A binder to this NifU N-terminal domain protein from Alphaproteobacteria faces a surface with few large side chains to grip. The site is rich in alanine, valine and glycine, with polar and charged residues scattered around them, so a nanobody has to fit small apolar groups closely while satisfying nearby backbone. The structures here are computed, and every outcome is a prediction drawn from a modeled interface, not a measurement.

Target sequence: MNANLYEDPIMNHARSGVGAGRLDAPDASVTLDNPLCGDRITLDVTLDGDRVSAVGHHVRGCALCQAAAAVMAAAAVGEDQGAAETARTALATMLEGGTAPDGPWAELAVFEPVRGHKSRHECVLLPLEALAKVTAGTSAED

Starting nanobody: QVQLVETGGGLVQPGGSLRLSCTASGFAFSYNPMTWYRQAPGKQRELVAVIRGGTNTTNYTDSVRGRFTISRDNTKNMVYLQMNSLKPEDTAVYYCNVNLPNSWGQGTQVTVSS

Predicted starting complex, target first:
């Protein structure tokens, strides 16, 4: 009945390990904590021109945060630096009851079941918050 | 031990077609997104296409949308790029990649010329 290990998209993403690990020579890095649930992400990116070319992350947290980090890592490759904030806003909107994202971020729809679990929204949002911050900061200091 | 080997490039006339292949090893292929990039001489490397693991959803840069198709075979750890209606501006070295910086293969040259 609950053999959802193979049919549970969230858990499959959490176990996939996409993007897991630190990059040796990132162009930018950020660490964010969620004080409400205790999750932490450290996120590294590299850029080829204006586009994200690689994503590395280290997540200490729940399966929702791990799954969100994997979906983020899979979708971010090939997106420009402005896409992260748009994706974060779209995910937040979907979690509040709006429509699911489309295009390169469409896999975020696997988190629709989290809509009714408001205490878990930030677990799902944390990786995209980190991506938006780290990509906005790539032009900060020389 | 990530290894990425691109093949299938060549010289083709405008309007022609080529199919590129990439053999991948050393990572959990089925879950990772696979990408094709290209780099023309003197130009920045640019993303051409991505195919995501799991869902197999795809995306393309605008200049190739409708002409190129990315696909994958998870049983053979291969990714493909079918290139139709080729134009001179598609001339480049094409690389496949996985979300691992500094793990590039040698690429395969595509030349579209009369």

Numbering runs sequentially along each chain, not by an antibody scheme, and edited residues are always the binder's. At the start, CDR1 residues Tyr31 and Pro33 rest on the target's Ser16 and Ala74, while Arg52 and Thr55 of CDR2 meet its Pro104 and Glu107. In CDR3, Asn99 and Pro101 lie against the target strand carrying Ala54 and Val55.

The first trial combines Asn32Ser and Thr35Asp in CDR1 with Arg52Gln in CDR2, and predicted affinity is lower. Asn32 and Thr35 only graze the target's Val18 and Val77, while Arg52 lies on its Pro104. The variant cannot be placed reliably. A carboxylate near valine or the loss of arginine's reach could be costly, but the edits cannot be separated. The start remains the running best.

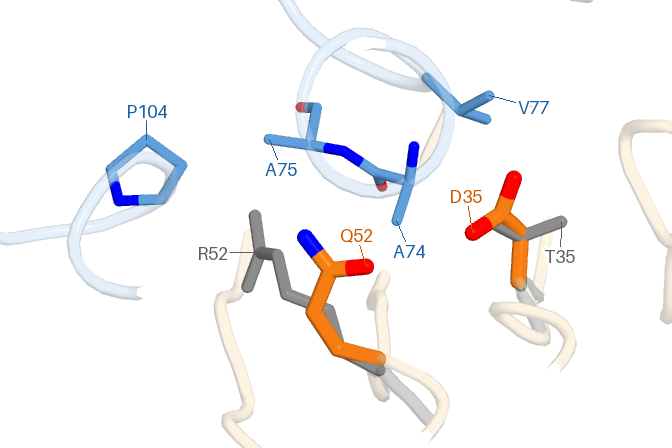
Arg52Gln and Thr35Asp, laid onto the earlier pose near target Ala74, Val77 and Pro104, with old side chains gray, new ones orange and target residues blue. Dashes in these pictures mark polar contacts in a single prediction; a bond that most other predictions lack is treated as absent in the text.

With Gly54Leu in CDR2 and Asn99Pro and Pro101Ala in CDR3, predicted affinity is much higher. Leu54 packs against the target's Glu107, where glycine had no steady partner. Pro99 keeps target Val77 but gives up Ala54 and Val55, including a hydrogen bond, and Ala101 lets go of target Leu23 and Ala54. Meanwhile the binder's Thr57 settles on target Gly103 and Pro104, and its Asn59 on Gly78. Closer seating of CDR2 may outweigh the losses in CDR3. All three edits are carried forward.

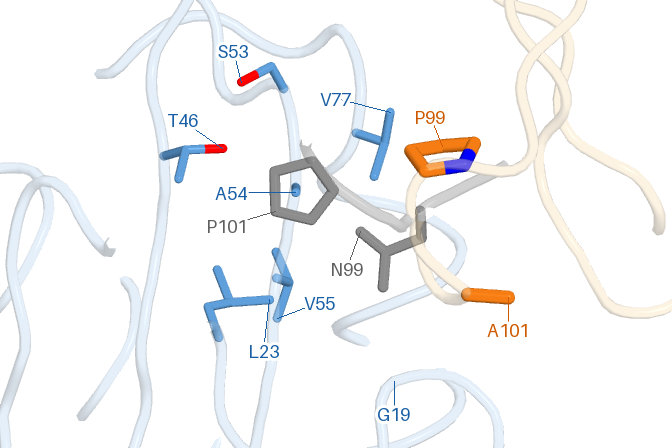
Asn99Pro and Pro101Ala, with target Leu23, Ala54, Val55 and Val77.

Next come Tyr31Asn and Leu100Phe, and predicted affinity is much lower. Tyr31 lies along the target helix at His13 and Ser16, whereas asparagine only brushes the area. Leu100, in CDR3, occupies a patch formed by target Val18, Gly19, Val55, Ala73 and Val77. Phenylalanine hardly reaches Gly19 and Val55, suggesting the ring does not fit. New packing by binder Asn32 and Leu54 does not compensate.

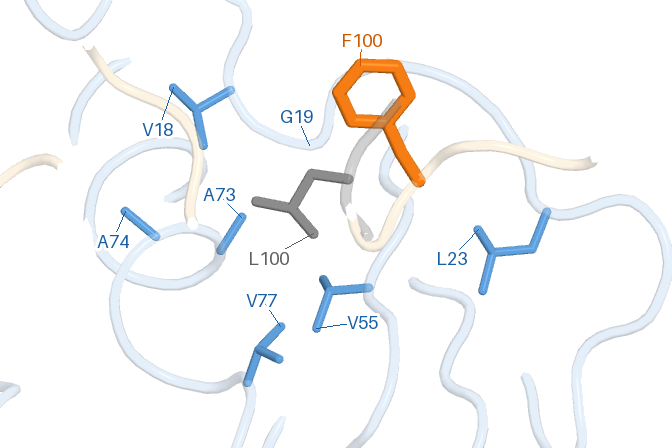
Leu100Phe, with target Val18, Gly19, Val55, Ala73 and Val77.

Pro33Ile with Leu54His also gives a much lower predicted affinity. In the running best, Pro33 covers the target's Ala74 and Val77 and Leu54 meets its Glu107, but the variant has no dependable pose. Isoleucine preserves apolar character without proline's backbone constraint, and histidine puts a polar ring in place of leucine. Either could matter.

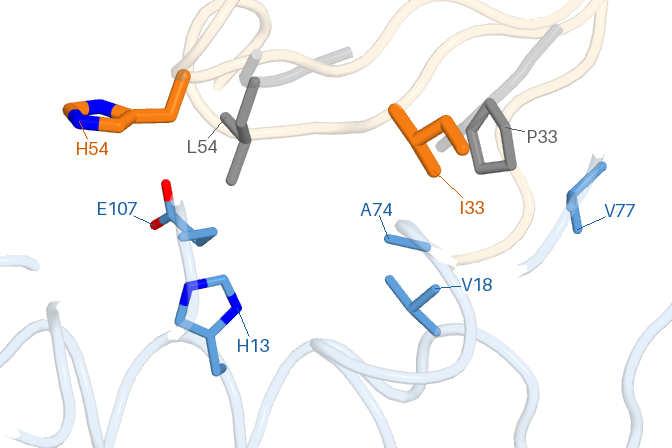
Pro33Ile and Leu54His, with target His13, Ala74, Val77 and Glu107.

For Leu54Pro and Asn59Arg, both in CDR2, predicted affinity is far lower. Pro54 retains the target's Glu107 and adds His13. Arg59 keeps asparagine's hydrogen bond to the backbone of target Gly78 and gains a salt bridge with Glu79, but it also approaches the target's Arg51. That repulsion, or strain from proline in the loop, may outweigh the added contacts.

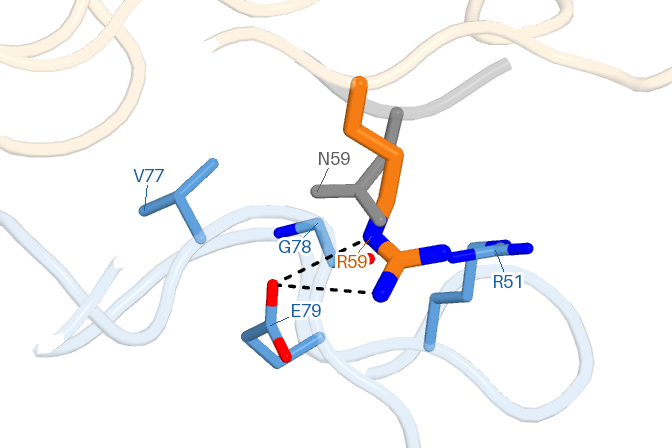
Asn59Arg, with target Arg51, Gly78 and Glu79.

Pairing Pro33Gly with Leu54Arg leaves predicted affinity much lower. Glycine removes the ring that covers target Ala74 and Val77 and probably loosens CDR1. Arginine could in principle pair with target Glu107, but the model finds no convincing placement in which to see it.

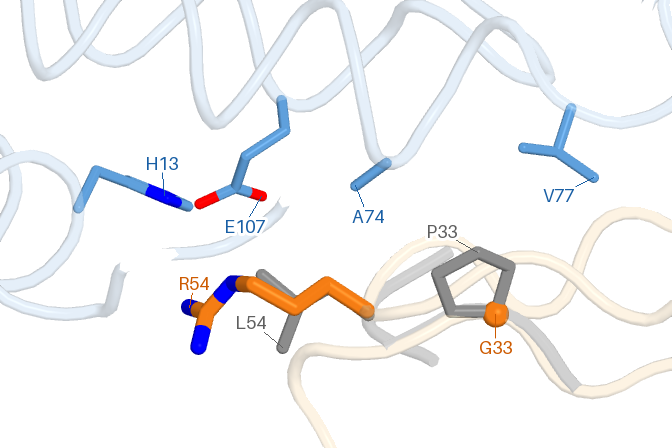
Leu54Arg and Pro33Gly, laid onto the earlier pose near target Ala74, Val77 and Glu107.

The seventh trial makes Tyr31Leu and Thr55Gly, with predicted affinity far lower. It removes the ring from the target's His13 and Ser16, along with a threonine that only skims its Gly103, Pro104, Ala106 and Glu107. The pose becomes uncertain. Thr55 contributes little contact, so any part it plays may lie in shaping CDR2.

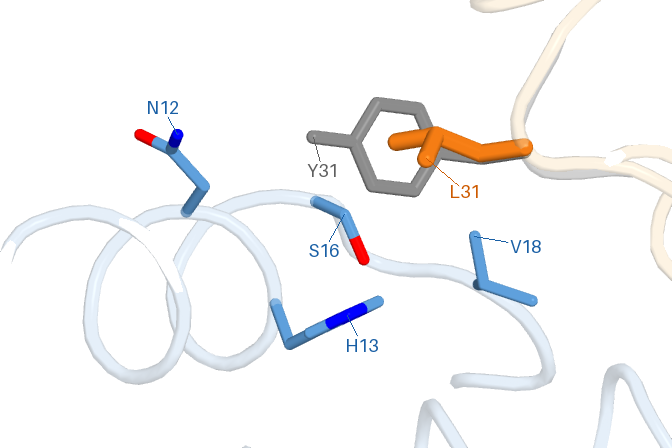
Tyr31Leu, with target Asn12, His13, Ser16 and Val18.

When Thr55Gly is paired with Leu100Tyr, predicted affinity is again much lower. No reliable complex emerges. Like phenylalanine, tyrosine may be too bulky for the patch that Leu100 fills between target Val18 and Ala73, although the glycine is shared with the previous trial and is equally suspect.

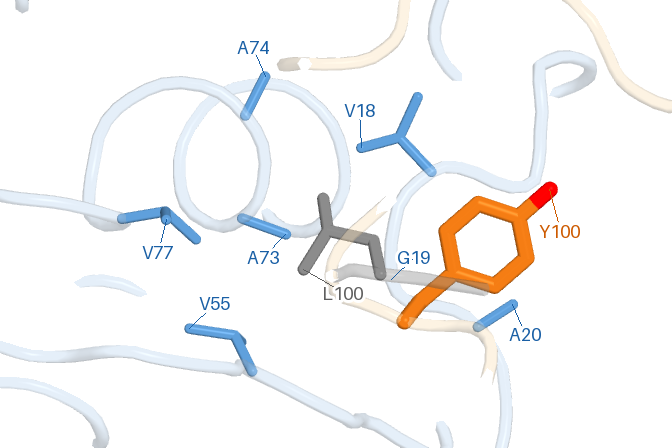
Leu100Tyr, with target Val18, Gly19, Val55, Ala73 and Val77.

Tyr31Met and Leu54Asp together put predicted affinity far lower. Methionine replaces the flat ring on target His13 and Ser16 with a flexible chain, and aspartate brings negative charge to the position facing target Glu107. Repulsion is a reasonable guess, but the pose is too uncertain to show it.

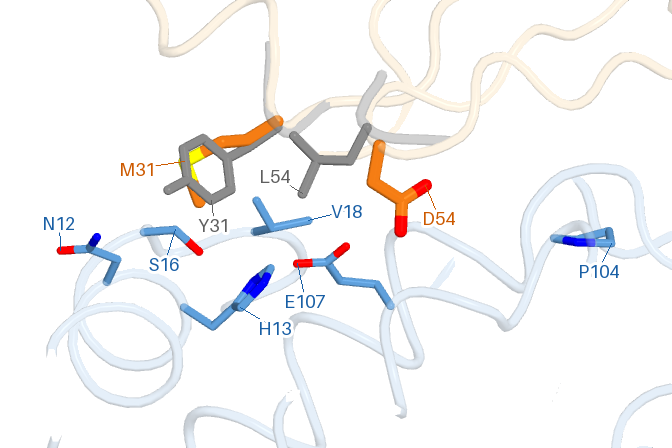
Tyr31Met and Leu54Asp, laid onto the earlier pose near target His13, Ser16 and Glu107.

The combination of Tyr31Glu and Leu100Met has a lower predicted affinity. Glu31 loses the target's His13 and only grazes Ser16, Val18 and Ala74. Met100 leaves the valines and Ala73 for target Gly19, Ala20, Gly21 and Gly56, so the longer chain seems to slide off the apolar patch. Binder Asn32, Tyr37 and Asn102 pick up contacts, but the running best stands.

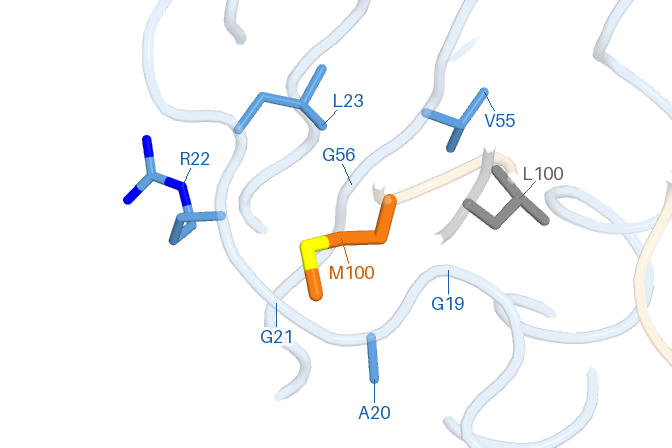
Leu100Met, with target Gly19, Ala20, Gly21, Val55 and Gly56.

Tyr31Leu returns alongside Leu100Thr, and predicted affinity is higher. Leu31 makes only glancing contact, losing tyrosine's packing on target His13 and Ser16. Thr100 holds target Val18, Gly19 and Ala73 while releasing Val55 and Val77. Binder Asn32 now packs on target Val18, and the backbone of Pro99 hydrogen-bonds to that of target Val55. The smaller threonine may let CDR3 sit closer to the strand, though neither edit is tested alone. Both enter the running best.

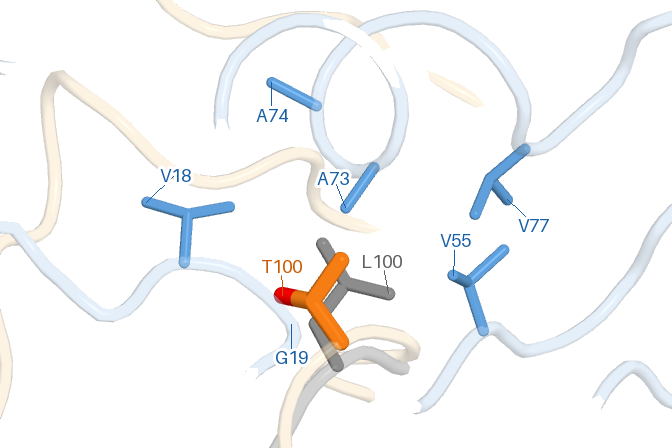
Leu100Thr, with target Val18, Gly19, Val55 and Ala73.

On that background, Ala28Pro and Leu31Phe in CDR1 make predicted affinity higher still. Phe31 spreads over the target's Asn12, His13 and Ser16, a helical face that leucine hardly reaches, so a flat ring appears to suit it. Pro28 just brushes target Ser16, where alanine had no stable contact, and may stiffen the loop. The pair is kept.

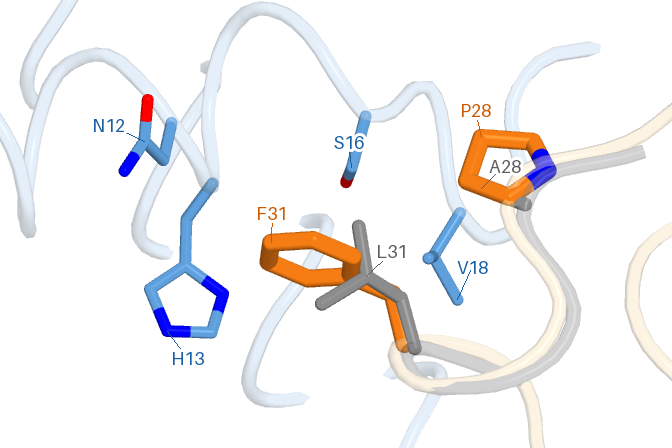
Leu31Phe and Ala28Pro, with target Asn12, His13, Ser16 and Val18.

Predicted affinity is much lower with Val50Thr, Leu54Tyr and Thr100Leu. The first puts a hydroxyl where CDR2 packs on target Val77, the second enlarges the residue against target Glu107, and the third restores bulk beside target Val18 and Ala73. The variant has no trustworthy pose. Leu100 is accommodated in earlier designs, so it cannot simply be blamed.

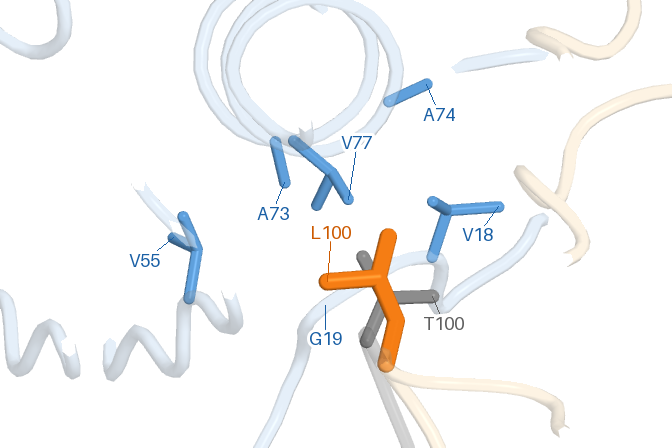
Thr100Leu, with target Val18, Gly19, Ala73 and Val77.

A trial of Asn32Asp and Pro33Thr in CDR1, with Asn102Ser in CDR3, yields a far lower predicted affinity. Asp32 still packs on target Val18. Thr33 keeps target Ala74, hydrogen-bonds to its backbone and adds Val77, while position 102 trades a faint touch on target Asp24 for one on Leu23. These contacts do not explain the loss. Charge against valine or a less rigid loop might.

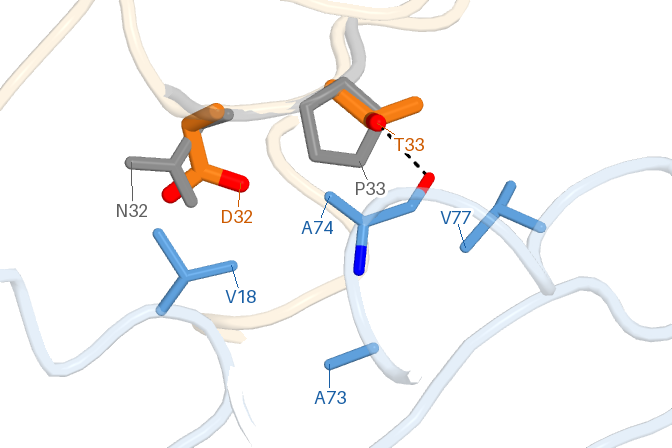
Pro33Thr and Asn32Asp, with target Val18, Ala74 and Val77.

After Thr35Ile, Leu54Ile and Pro99Arg, predicted affinity is much lower. Ile35 packs more fully on target Val77, and Ile54 keeps Glu107. Arg99, however, loses proline's packing on Val77 and the backbone hydrogen bond to target Val55, while neighboring Thr100 comes off target Val18 and Ala73. The binder's Glu46 also nears the target's Asp48, a like charge. Displacement of CDR3 seems the likeliest cost.

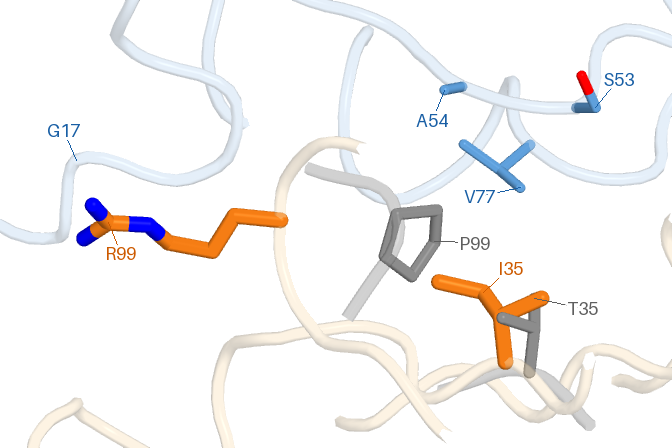
Pro99Arg and Thr35Ile, with target Ser53, Ala54 and Val77.

Leu54Thr, Thr55Arg and Thr57Ile, all in CDR2, give a predicted affinity far lower than that of the running best. The shorter Thr54 scarcely reaches target Glu107. Arg55 packs on target Ala106 without forming a salt bridge, and Ile57 keeps Gly103 and Pro104. Binder Leu47 and Asn59 lose their packing on target Asp48 and Gly78, which suggests this flank shifts.

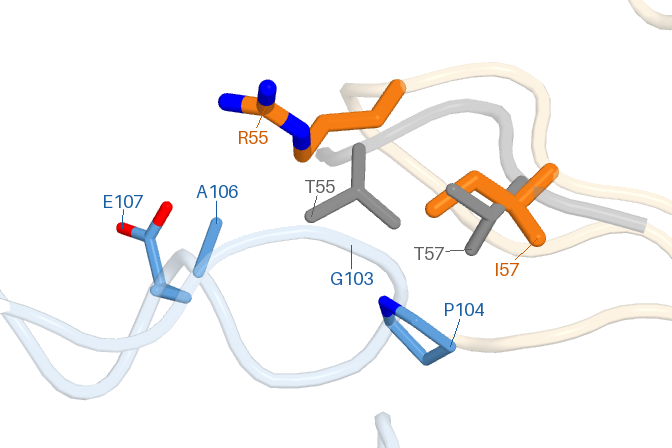
Thr55Arg and Thr57Ile, with target Gly103, Pro104, Ala106 and Glu107.

The best design overall comes from the twelfth trial and carries Ala28Pro, Tyr31Phe, Gly54Leu, Asn99Pro, Leu100Thr and Pro101Ala. Its interface is modeled with confidence, and its predicted affinity is much higher than that of the start.

Final nanobody: QVQLVETGGGLVQPGGSLRLSCTASGFPFSFNPMTWYRQAPGKQRELVAVIRGLTNTTNYTDSVRGRFTISRDNTKNMVYLQMNSLKPEDTAVYYCNVPTANSWGQGTQVTVSS

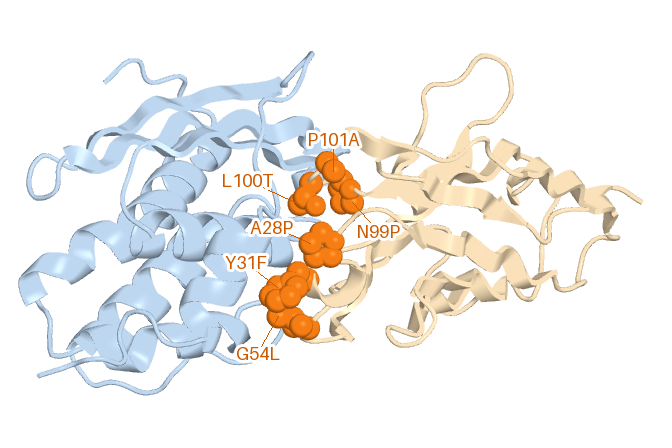
The whole final complex, with the target pale blue, the binder pale orange and side chains that differ from the start as orange spheres.

The predictions favor close apolar packing supported by hydrogen bonds to the target's backbone, though every preference is inferred from combined edits. In CDR1, that means an aromatic ring at binder position 31 for the target's Asn12, His13 and Ser16, neutral Asn32 against Val18, and Pro33 on Ala74. In CDR3, they favor Pro99 on target Val77, its backbone bonded to Val55, followed by a compact residue such as Thr100 against Val18, Gly19 and Ala73.

In CDR2, the favored set has Val50 on target Val77, Leu54 on Glu107, Thr57 on Gly103 and Pro104, and Asn59 bonded to the backbone of Gly78. Binder Arg52 hydrogen-bonds to the backbone of target Ala75 and Val77 and forms a salt bridge with Glu79. Framework residues Tyr37 and Leu47 add hydrogen bonds to target Ser53 and Asp48.

The changes to avoid, by these predictions, are aromatic or long side chains at binder position 100, glycine at 55, and replacement of Pro33, Leu54 or Pro99. Further positive charge near the target's Arg51, which already has binder Arg65 close by, also looks unfavorable, even when it brings a new salt bridge.